# Mutating a nanobody against a DUF2249 protein

A glutamate sits on a helix of our target, beside a greasy methionine and leucine and near a proline-bearing loop. The target is a DUF2249 domain-containing protein from Pseudomonadota, and the binder is a nanobody. Structures and binding effects here are model predictions, so experiments could tell a different story.

Target sequence: MTEHVIDGRELQPPEPMELTLEALDRLGEGDNILLLLYCQPHPLFSILKKNGYAWSEDLCSDGTREIRIRKQSA

Starting nanobody: QVQLQESGGGLVQPGGSLRLSCAASGDISRILLTGWYRQSPGKQRELVATILFDDTPDHVYSVKGRFTISRENAKNAWYLQMNSLKPEDTGVYYCHALSLGRGSSWGQGTQVTVSS

Numbering runs sequentially along each chain, without an antibody scheme. Every mutation is in the nanobody, and each candidate is compared with the working design, the best so far.

## Gly101Leu/Ser104Asn

Can CDR3 take larger side chains? Gly101 grazes target Leu21 and Asp25, while Ser104 hydrogen-bonds to target Glu18. Predicted affinity is far lower. No reliable pose emerges, and either mutation might crowd the loop.

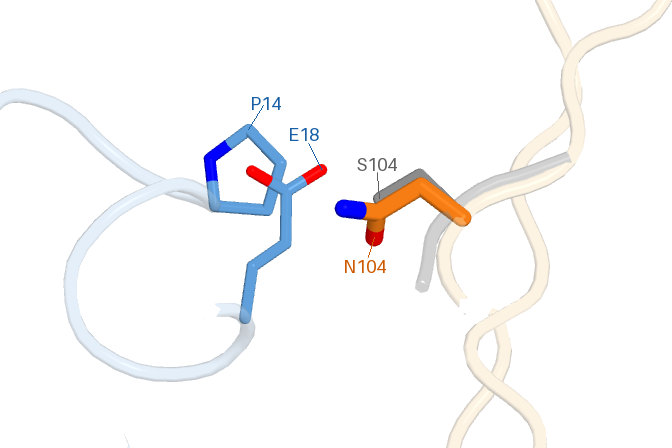
Ser104Asn overlaid on the earlier pose near target Pro14 and Glu18, with the old side chain gray, the new orange and the target blue. Only one of the repeated predictions is pictured each time, with dashes for its possible hydrogen bonds; some don't hold up in repeat predictions, and the text doesn't count them.

## Asp55Tyr/His96Tyr

What do two tyrosines bring? Asp55 in CDR2 has no steady partner, and His96 in CDR3 rests against target Pro14. The candidate ranks far lower. Its placement is uncertain; tyrosine may be too large beside the proline.

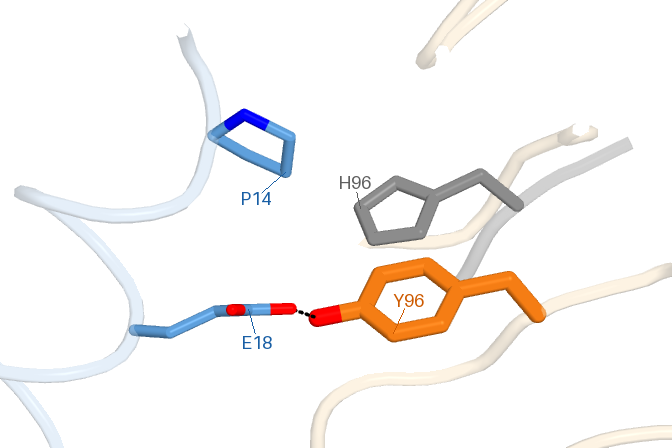
His96Tyr near target Pro14 and Glu18.

## Thr50Phe/Asp55Thr

What about changing two CDR2 residues that lack steady contacts? Predicted binding is sharply reduced. Phe50 reaches target Pro14 and Thr55 meets target Pro43 and Ile47, but the nanobody shifts and its Asp54 loses a salt bridge to target Lys50. The new packing apparently fails to make up for the rearrangement.

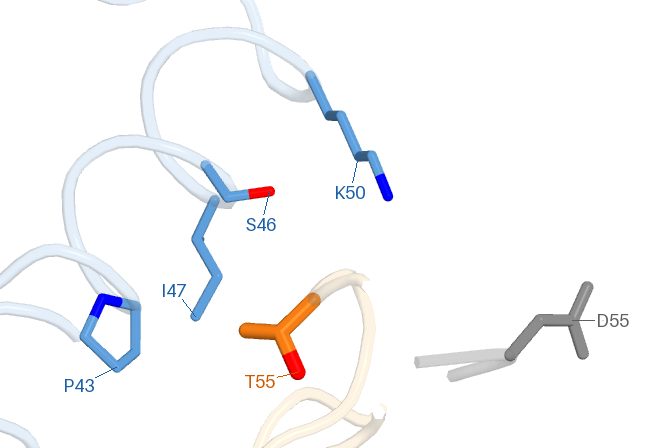
Asp55Thr, with the old binder overlaid on the new pose, near target Pro43, Ser46, Ile47 and Lys50.

## Asp54Glu/Leu100His

How do a longer acid and a polar ring fare? Asp54 pairs with target Lys50, and CDR3's Leu100 lies against target Leu21. Predicted affinity is lower. Glu54 hardly reaches the lysine, while His100 trades hydrophobic packing for a hydrogen bond to target Asp25, probably a poor exchange overall.

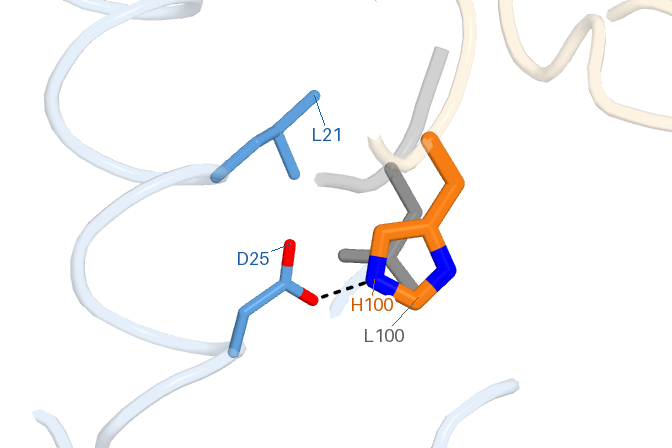
Leu100His near target Leu21 and Asp25.

## Leu98Glu/Leu100Val

Can CDR3 swap out these leucines? Leu98 covers target Met17, Glu18 and Leu21, and Leu100 shares that last contact. The pair is expected to reduce affinity greatly. No convincing pose forms, plausibly because Glu98 brings negative charge to a greasy patch beside another acid.

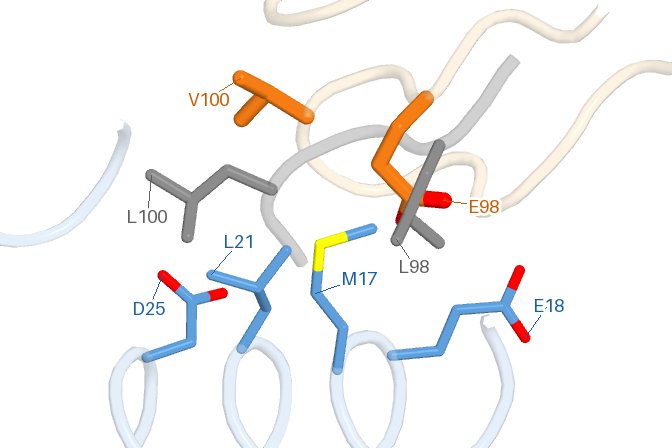
Leu98Glu/Leu100Val near target Met17, Glu18, Leu21 and Asp25.

## Thr50Asp/Thr56Arg/Leu100Val/Ser104Ala

What if CDR2 gains charges while CDR3 is trimmed? Thr50 has no steady contact and Thr56 brushes target Lys50; Leu100 and Ser104 engage target Leu21 and Glu18. This candidate ranks far lower, with no dependable pose. Alanine lacks serine's hydrogen-bonding hydroxyl, though any of the four mutations could contribute.

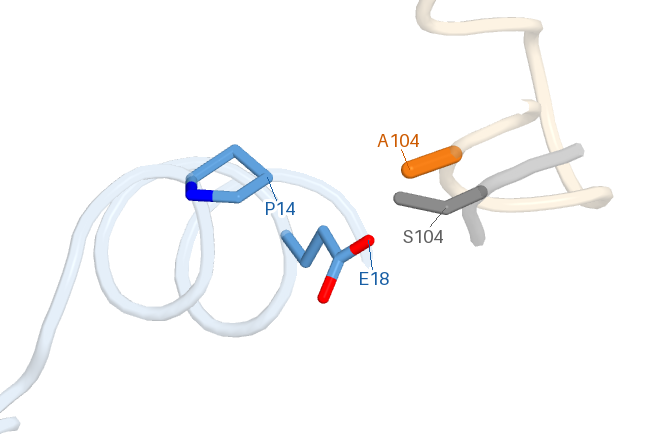
Ser104Ala near target Pro14 and Glu18.

## Leu33Pro/Leu52Met/Leu98Gln/Ser104Arg

How does a change across all three CDRs play out? Leu33 and Leu52 touch target Pro43, with Leu52 also on target Ile47, while Leu98 and Ser104 meet target Glu18. Predicted affinity is much lower.

In a shifted pose, Arg104 forms salt bridges with target Glu18 and Glu22, Gln98 hydrogen-bonds to the Glu18 backbone, and Pro33 and Met52 reach target Met17. However, framework Tyr37 leaves target Pro13 and Pro14, a loss that may outweigh those gains.

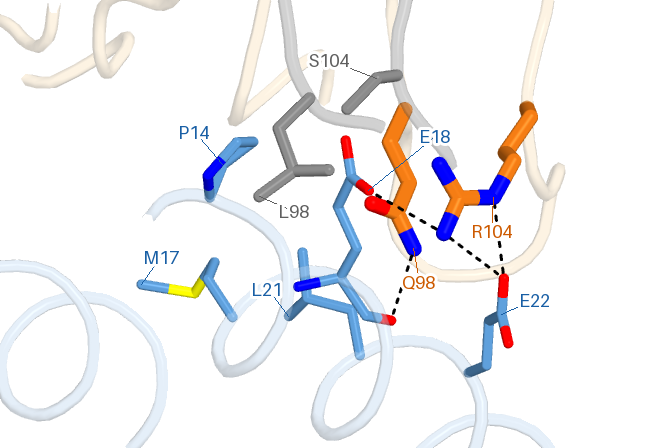
Leu98Gln/Ser104Arg near target Pro14, Met17, Glu18, Leu21 and Glu22.

## Leu32Ile/Gly101Ile

Does isoleucine suit these positions? Leu32 in CDR1 contacts target Leu21 and Ile47, and Gly101 skims the surface. Predicted binding is reduced. Ile32 keeps both partners, but Ile101 finds none. Binder Asp54 and Ser104 lose packing against target Lys50 and Glu18, suggesting a looser fit.

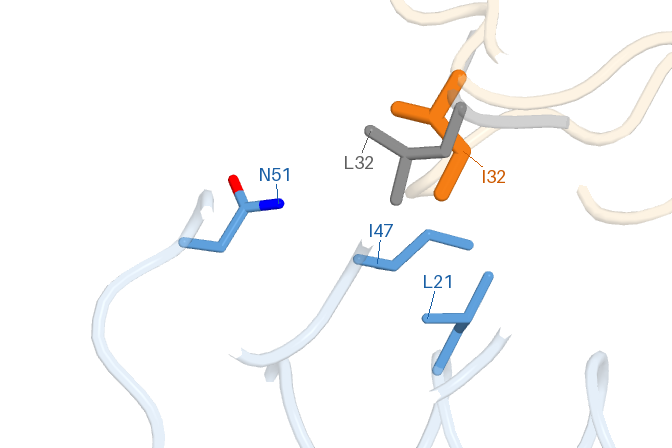
Leu32Ile near target Leu21, Ile47 and Asn51.

## Arg30Ser/Leu33Ile/Thr34Val/Gly101Arg

Can an arginine move from CDR1 to CDR3? Arg30 forms a salt bridge with target Asp25, which Gly101 only grazes. Leu33 touches target Pro43, and Thr34 has no steady partner. The candidate ranks lower. Ile33 adds target Met17 and Ile47, but Ser30 gives up the salt bridge and Arg101 does not replace it, a likely cost.

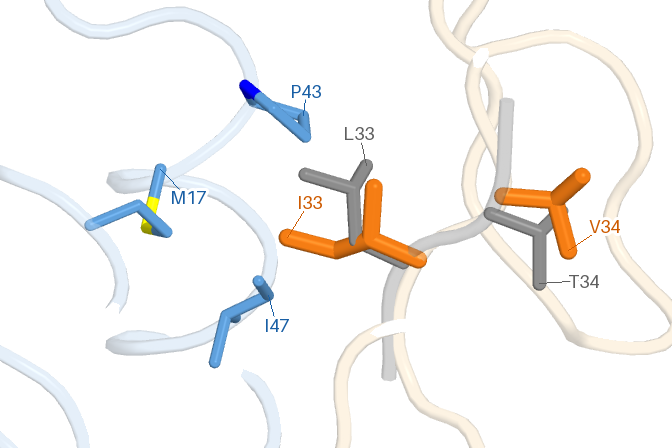
Leu33Ile/Thr34Val near target Met17, Pro43 and Ile47.

## Leu32Asp/Gly101Arg

What happens with opposite charges at these positions? Leu32 lies against target Leu21 and Ile47, and Gly101 is near target Asp25. Predicted affinity is far higher, and this becomes the working design.

The pose shifts, with Asp32 taking over from binder Asp54 in pairing with target Lys50, and Arg101 bridging to target Asp25. Binder Phe53 settles onto target Ser46 and Ile47. Matching charges around a hydrophobic center probably favors this seating, though neither mutation is tested alone.

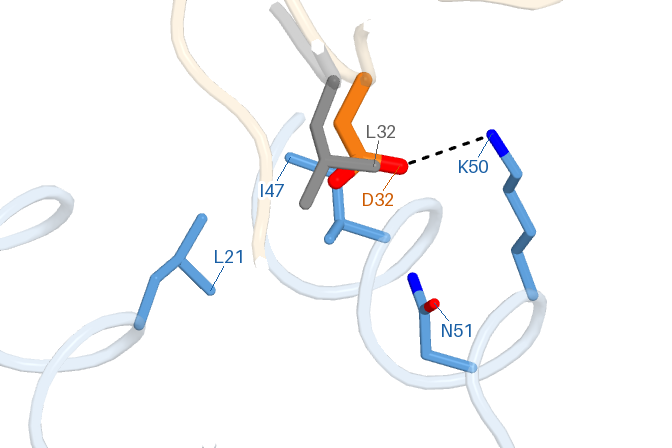
Leu32Asp near target Leu21, Ile47, Lys50 and Asn51.

## Arg30Phe/Leu33Ile/Phe53Leu/Ser104Thr

How does the new pose respond to these four? Arg30 now lacks a steady partner, Leu33 touches target Pro43, Phe53 spans target Ser46, Ile47 and Lys50, and Ser104 still bonds to target Glu18. Predicted binding is greatly reduced. The pose is unresolved, with the lost aromatic ring one suspect among several.

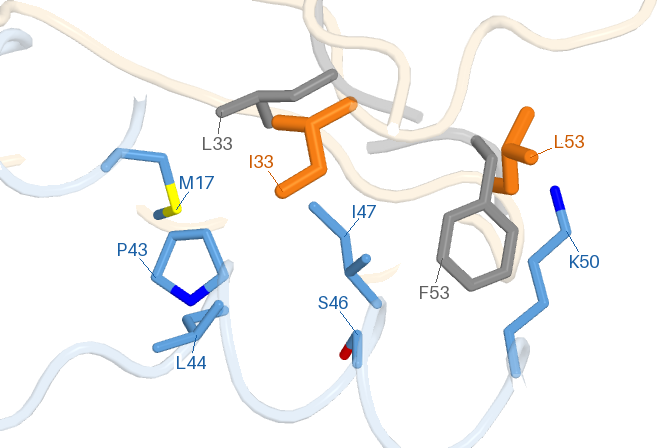
Leu33Ile/Phe53Leu near target Met17, Pro43, Leu44, Ser46, Ile47 and Lys50.

## Leu52Met/Phe53Ile

Are CDR2's hydrophobic residues interchangeable with others? Leu52 and Phe53 together cover target Pro43, Ser46, Ile47 and Lys50. The candidate ranks far lower. Met52 lets go of the proline, Ile53 merely brushes the lysine, and binder His96 loses a hydrogen bond to target Glu18. Shape seems to matter as well as greasiness.

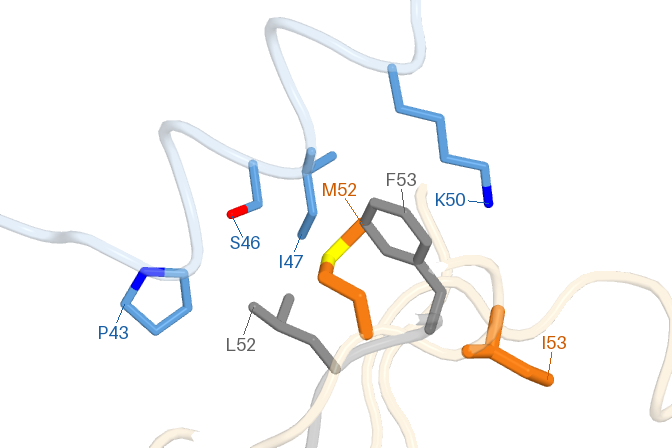
Leu52Met/Phe53Ile near target Pro43, Ser46, Ile47 and Lys50.

## Leu33Ile/Ser99Asn

What do two modest swaps do? Leu33 rests on target Pro43, and CDR3's Ser99 lightly touches target Leu21. They are expected to reduce affinity sharply. With no trustworthy pose, contacts cannot explain why.

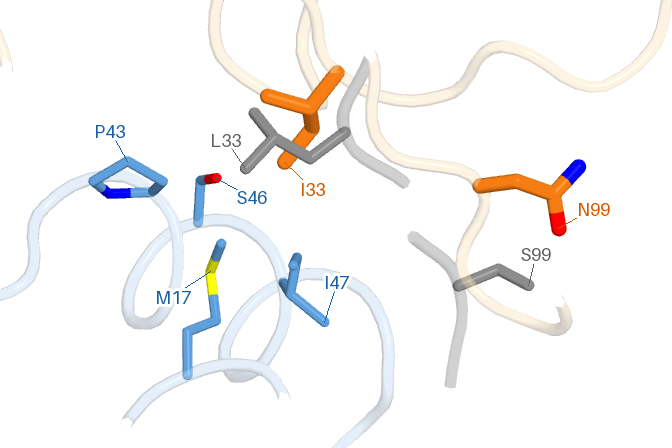
Leu33Ile/Ser99Asn, shown around target Met17, Pro43, Ser46 and Ile47.

## Arg30Ser/Leu33Ile/Thr34Val/Pro57Ala

How does the earlier CDR1 trio fare here, joined by a CDR2 alanine? Of the four original residues, only Leu33 has a steady contact, with target Pro43. Predicted binding is improved, giving a new working design.

Ile33 lies against target Met17 and Ile47, and binder His96 adds packing on target Glu18, although Arg101 loses its salt bridge. Unlike before, removing Arg30 sacrifices no contact, which may explain the reversal. Ile33 also appears in lower-ranked candidates, so it cannot take sole credit.

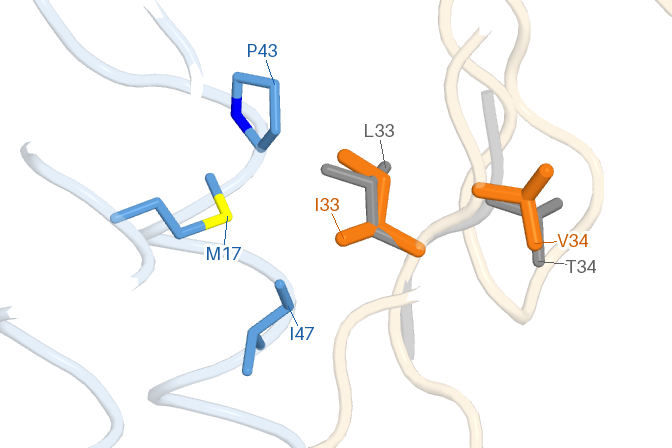
Leu33Ile/Thr34Val near target Met17, Pro43 and Ile47.

## Ile31Phe/Leu98Ala/Ser99Ala/Leu100Met

Can bulk be redistributed? Ile31 and Ser99 graze target Lys50 and Leu21, respectively. Leu98 covers target Met17, Glu18 and Leu21, while Leu100 now meets target Leu21, Leu24 and Asn51. Predicted binding is essentially unchanged, so the working design stays.

Ala98 gives up most of its packing, but Met100 reaches target Tyr53 and binder Arg101 gains a backbone hydrogen bond to target Asp25. These changes may offset each other.

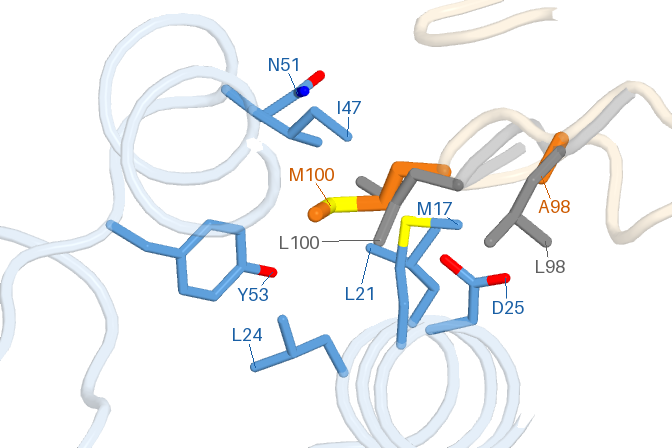
Leu98Ala/Leu100Met near target Met17, Leu21, Leu24, Asp25, Ile47, Asn51 and Tyr53.

## Asp32Glu/Arg102Gly

Does the acid's length matter? Asp32 touches target Ile47 and pairs with target Lys50, while CDR3's Arg102 has no steady contact. The candidate ranks about the same and is not carried forward. Glu32 keeps the salt bridge and hydrogen-bonds to target Asn51, but binder Ile33 slips off target Ile47. Either acid appears to serve.

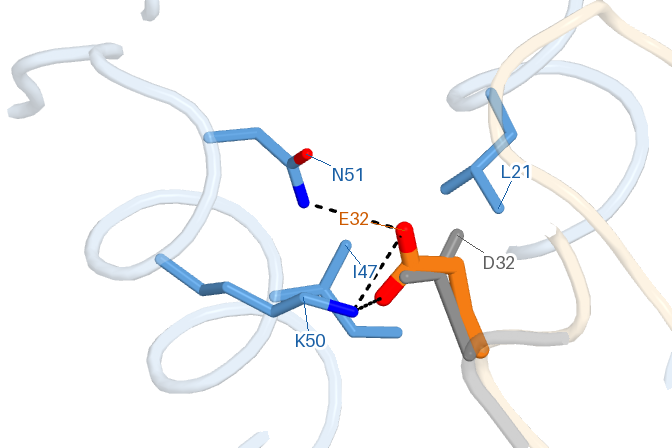
Asp32Glu near target Leu21, Ile47, Lys50 and Asn51.

## His96Met/Ser104Tyr

Can other side chains attend to the glutamate? His96 and Ser104 both hydrogen-bond to target Glu18, and His96 also touches target Pro14. Predicted affinity is far lower, and no clear pose remains. Methionine cannot replace histidine's hydrogen bond, and tyrosine's hydroxyl probably sits too far out.

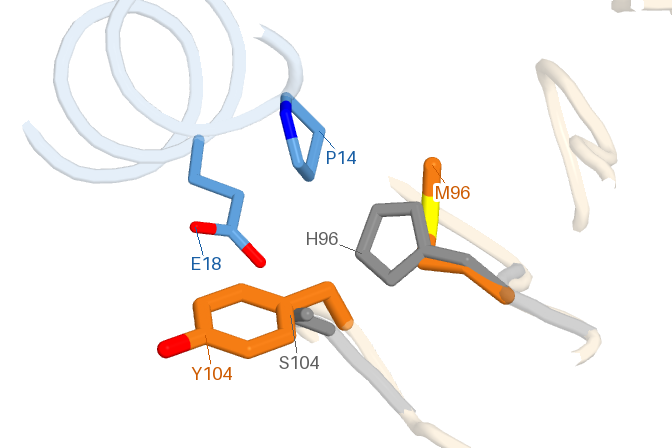
His96Met/Ser104Tyr overlaid on the earlier pose near target Pro14 and Glu18.

## Leu52Ile/Phe53Leu/Leu98Trp/Leu100Pro

What if both hydrophobic pairs are reshaped? Leu52 and Phe53 share target Ile47, and Leu98 and Leu100 share target Leu21. The candidate ranks far lower, without a credible pose. Tryptophan may crowd the helix and proline may distort CDR3, but the CDR2 swaps could also be responsible.

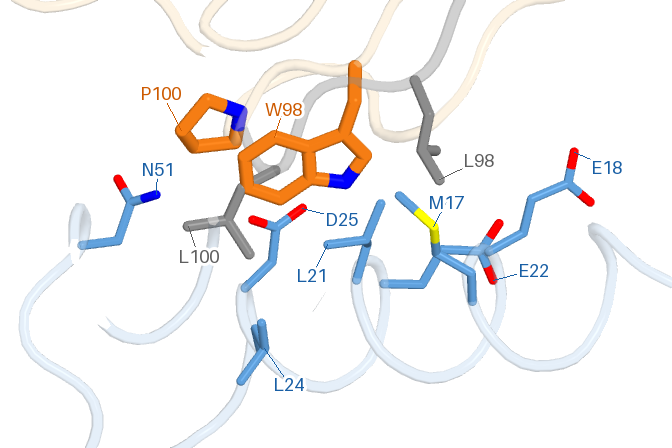
Leu98Trp/Leu100Pro near target Met17, Glu18, Leu21, Glu22, Leu24, Asp25 and Asn51.

## What this target wants

The best design carries Leu32Asp/Gly101Arg followed by Arg30Ser/Leu33Ile/Thr34Val/Pro57Ala. Its predicted affinity is far higher than the starting nanobody's, and its interface is modelled with confidence.

Final nanobody: QVQLQESGGGLVQPGGSLRLSCAASGDISSIDIVGWYRQSPGKQRELVATILFDDTADHVYSVKGRFTISRENAKNAWYLQMNSLKPEDTGVYYCHALSLRRGSSWGQGTQVTVSS

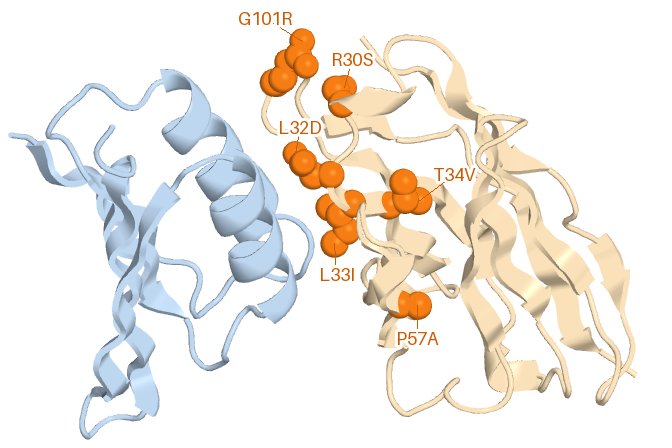
The final complex, with the target pale blue, the binder pale orange and side chains that differ from the start as orange spheres.

The predictions favor hydrophobic cover for the target's helices. Binder Ile33, Leu52 and Phe53 gather around target Ile47, while Leu98 and Leu100 cover target Leu21 and its neighbors. Alanine at 98 with methionine at 100 is tolerated in one combination. Framework Tyr37, Leu47 and Trp106 rest against target Pro13 and Pro14.

Among polar contacts, the predictions favor aspartate or glutamate at binder position 32, facing target Lys50, and compact hydrogen-bonding side chains, His96 and Ser104, at target Glu18. Arg101 is retained, though its salt bridge does not persist.

They disfavor candidates that replace Leu52, Phe53, His96 or Ser104, put polar or very bulky residues at 98, or put valine, histidine or proline at 100. Because mutations always come in groups, these are patterns rather than verdicts on single residues.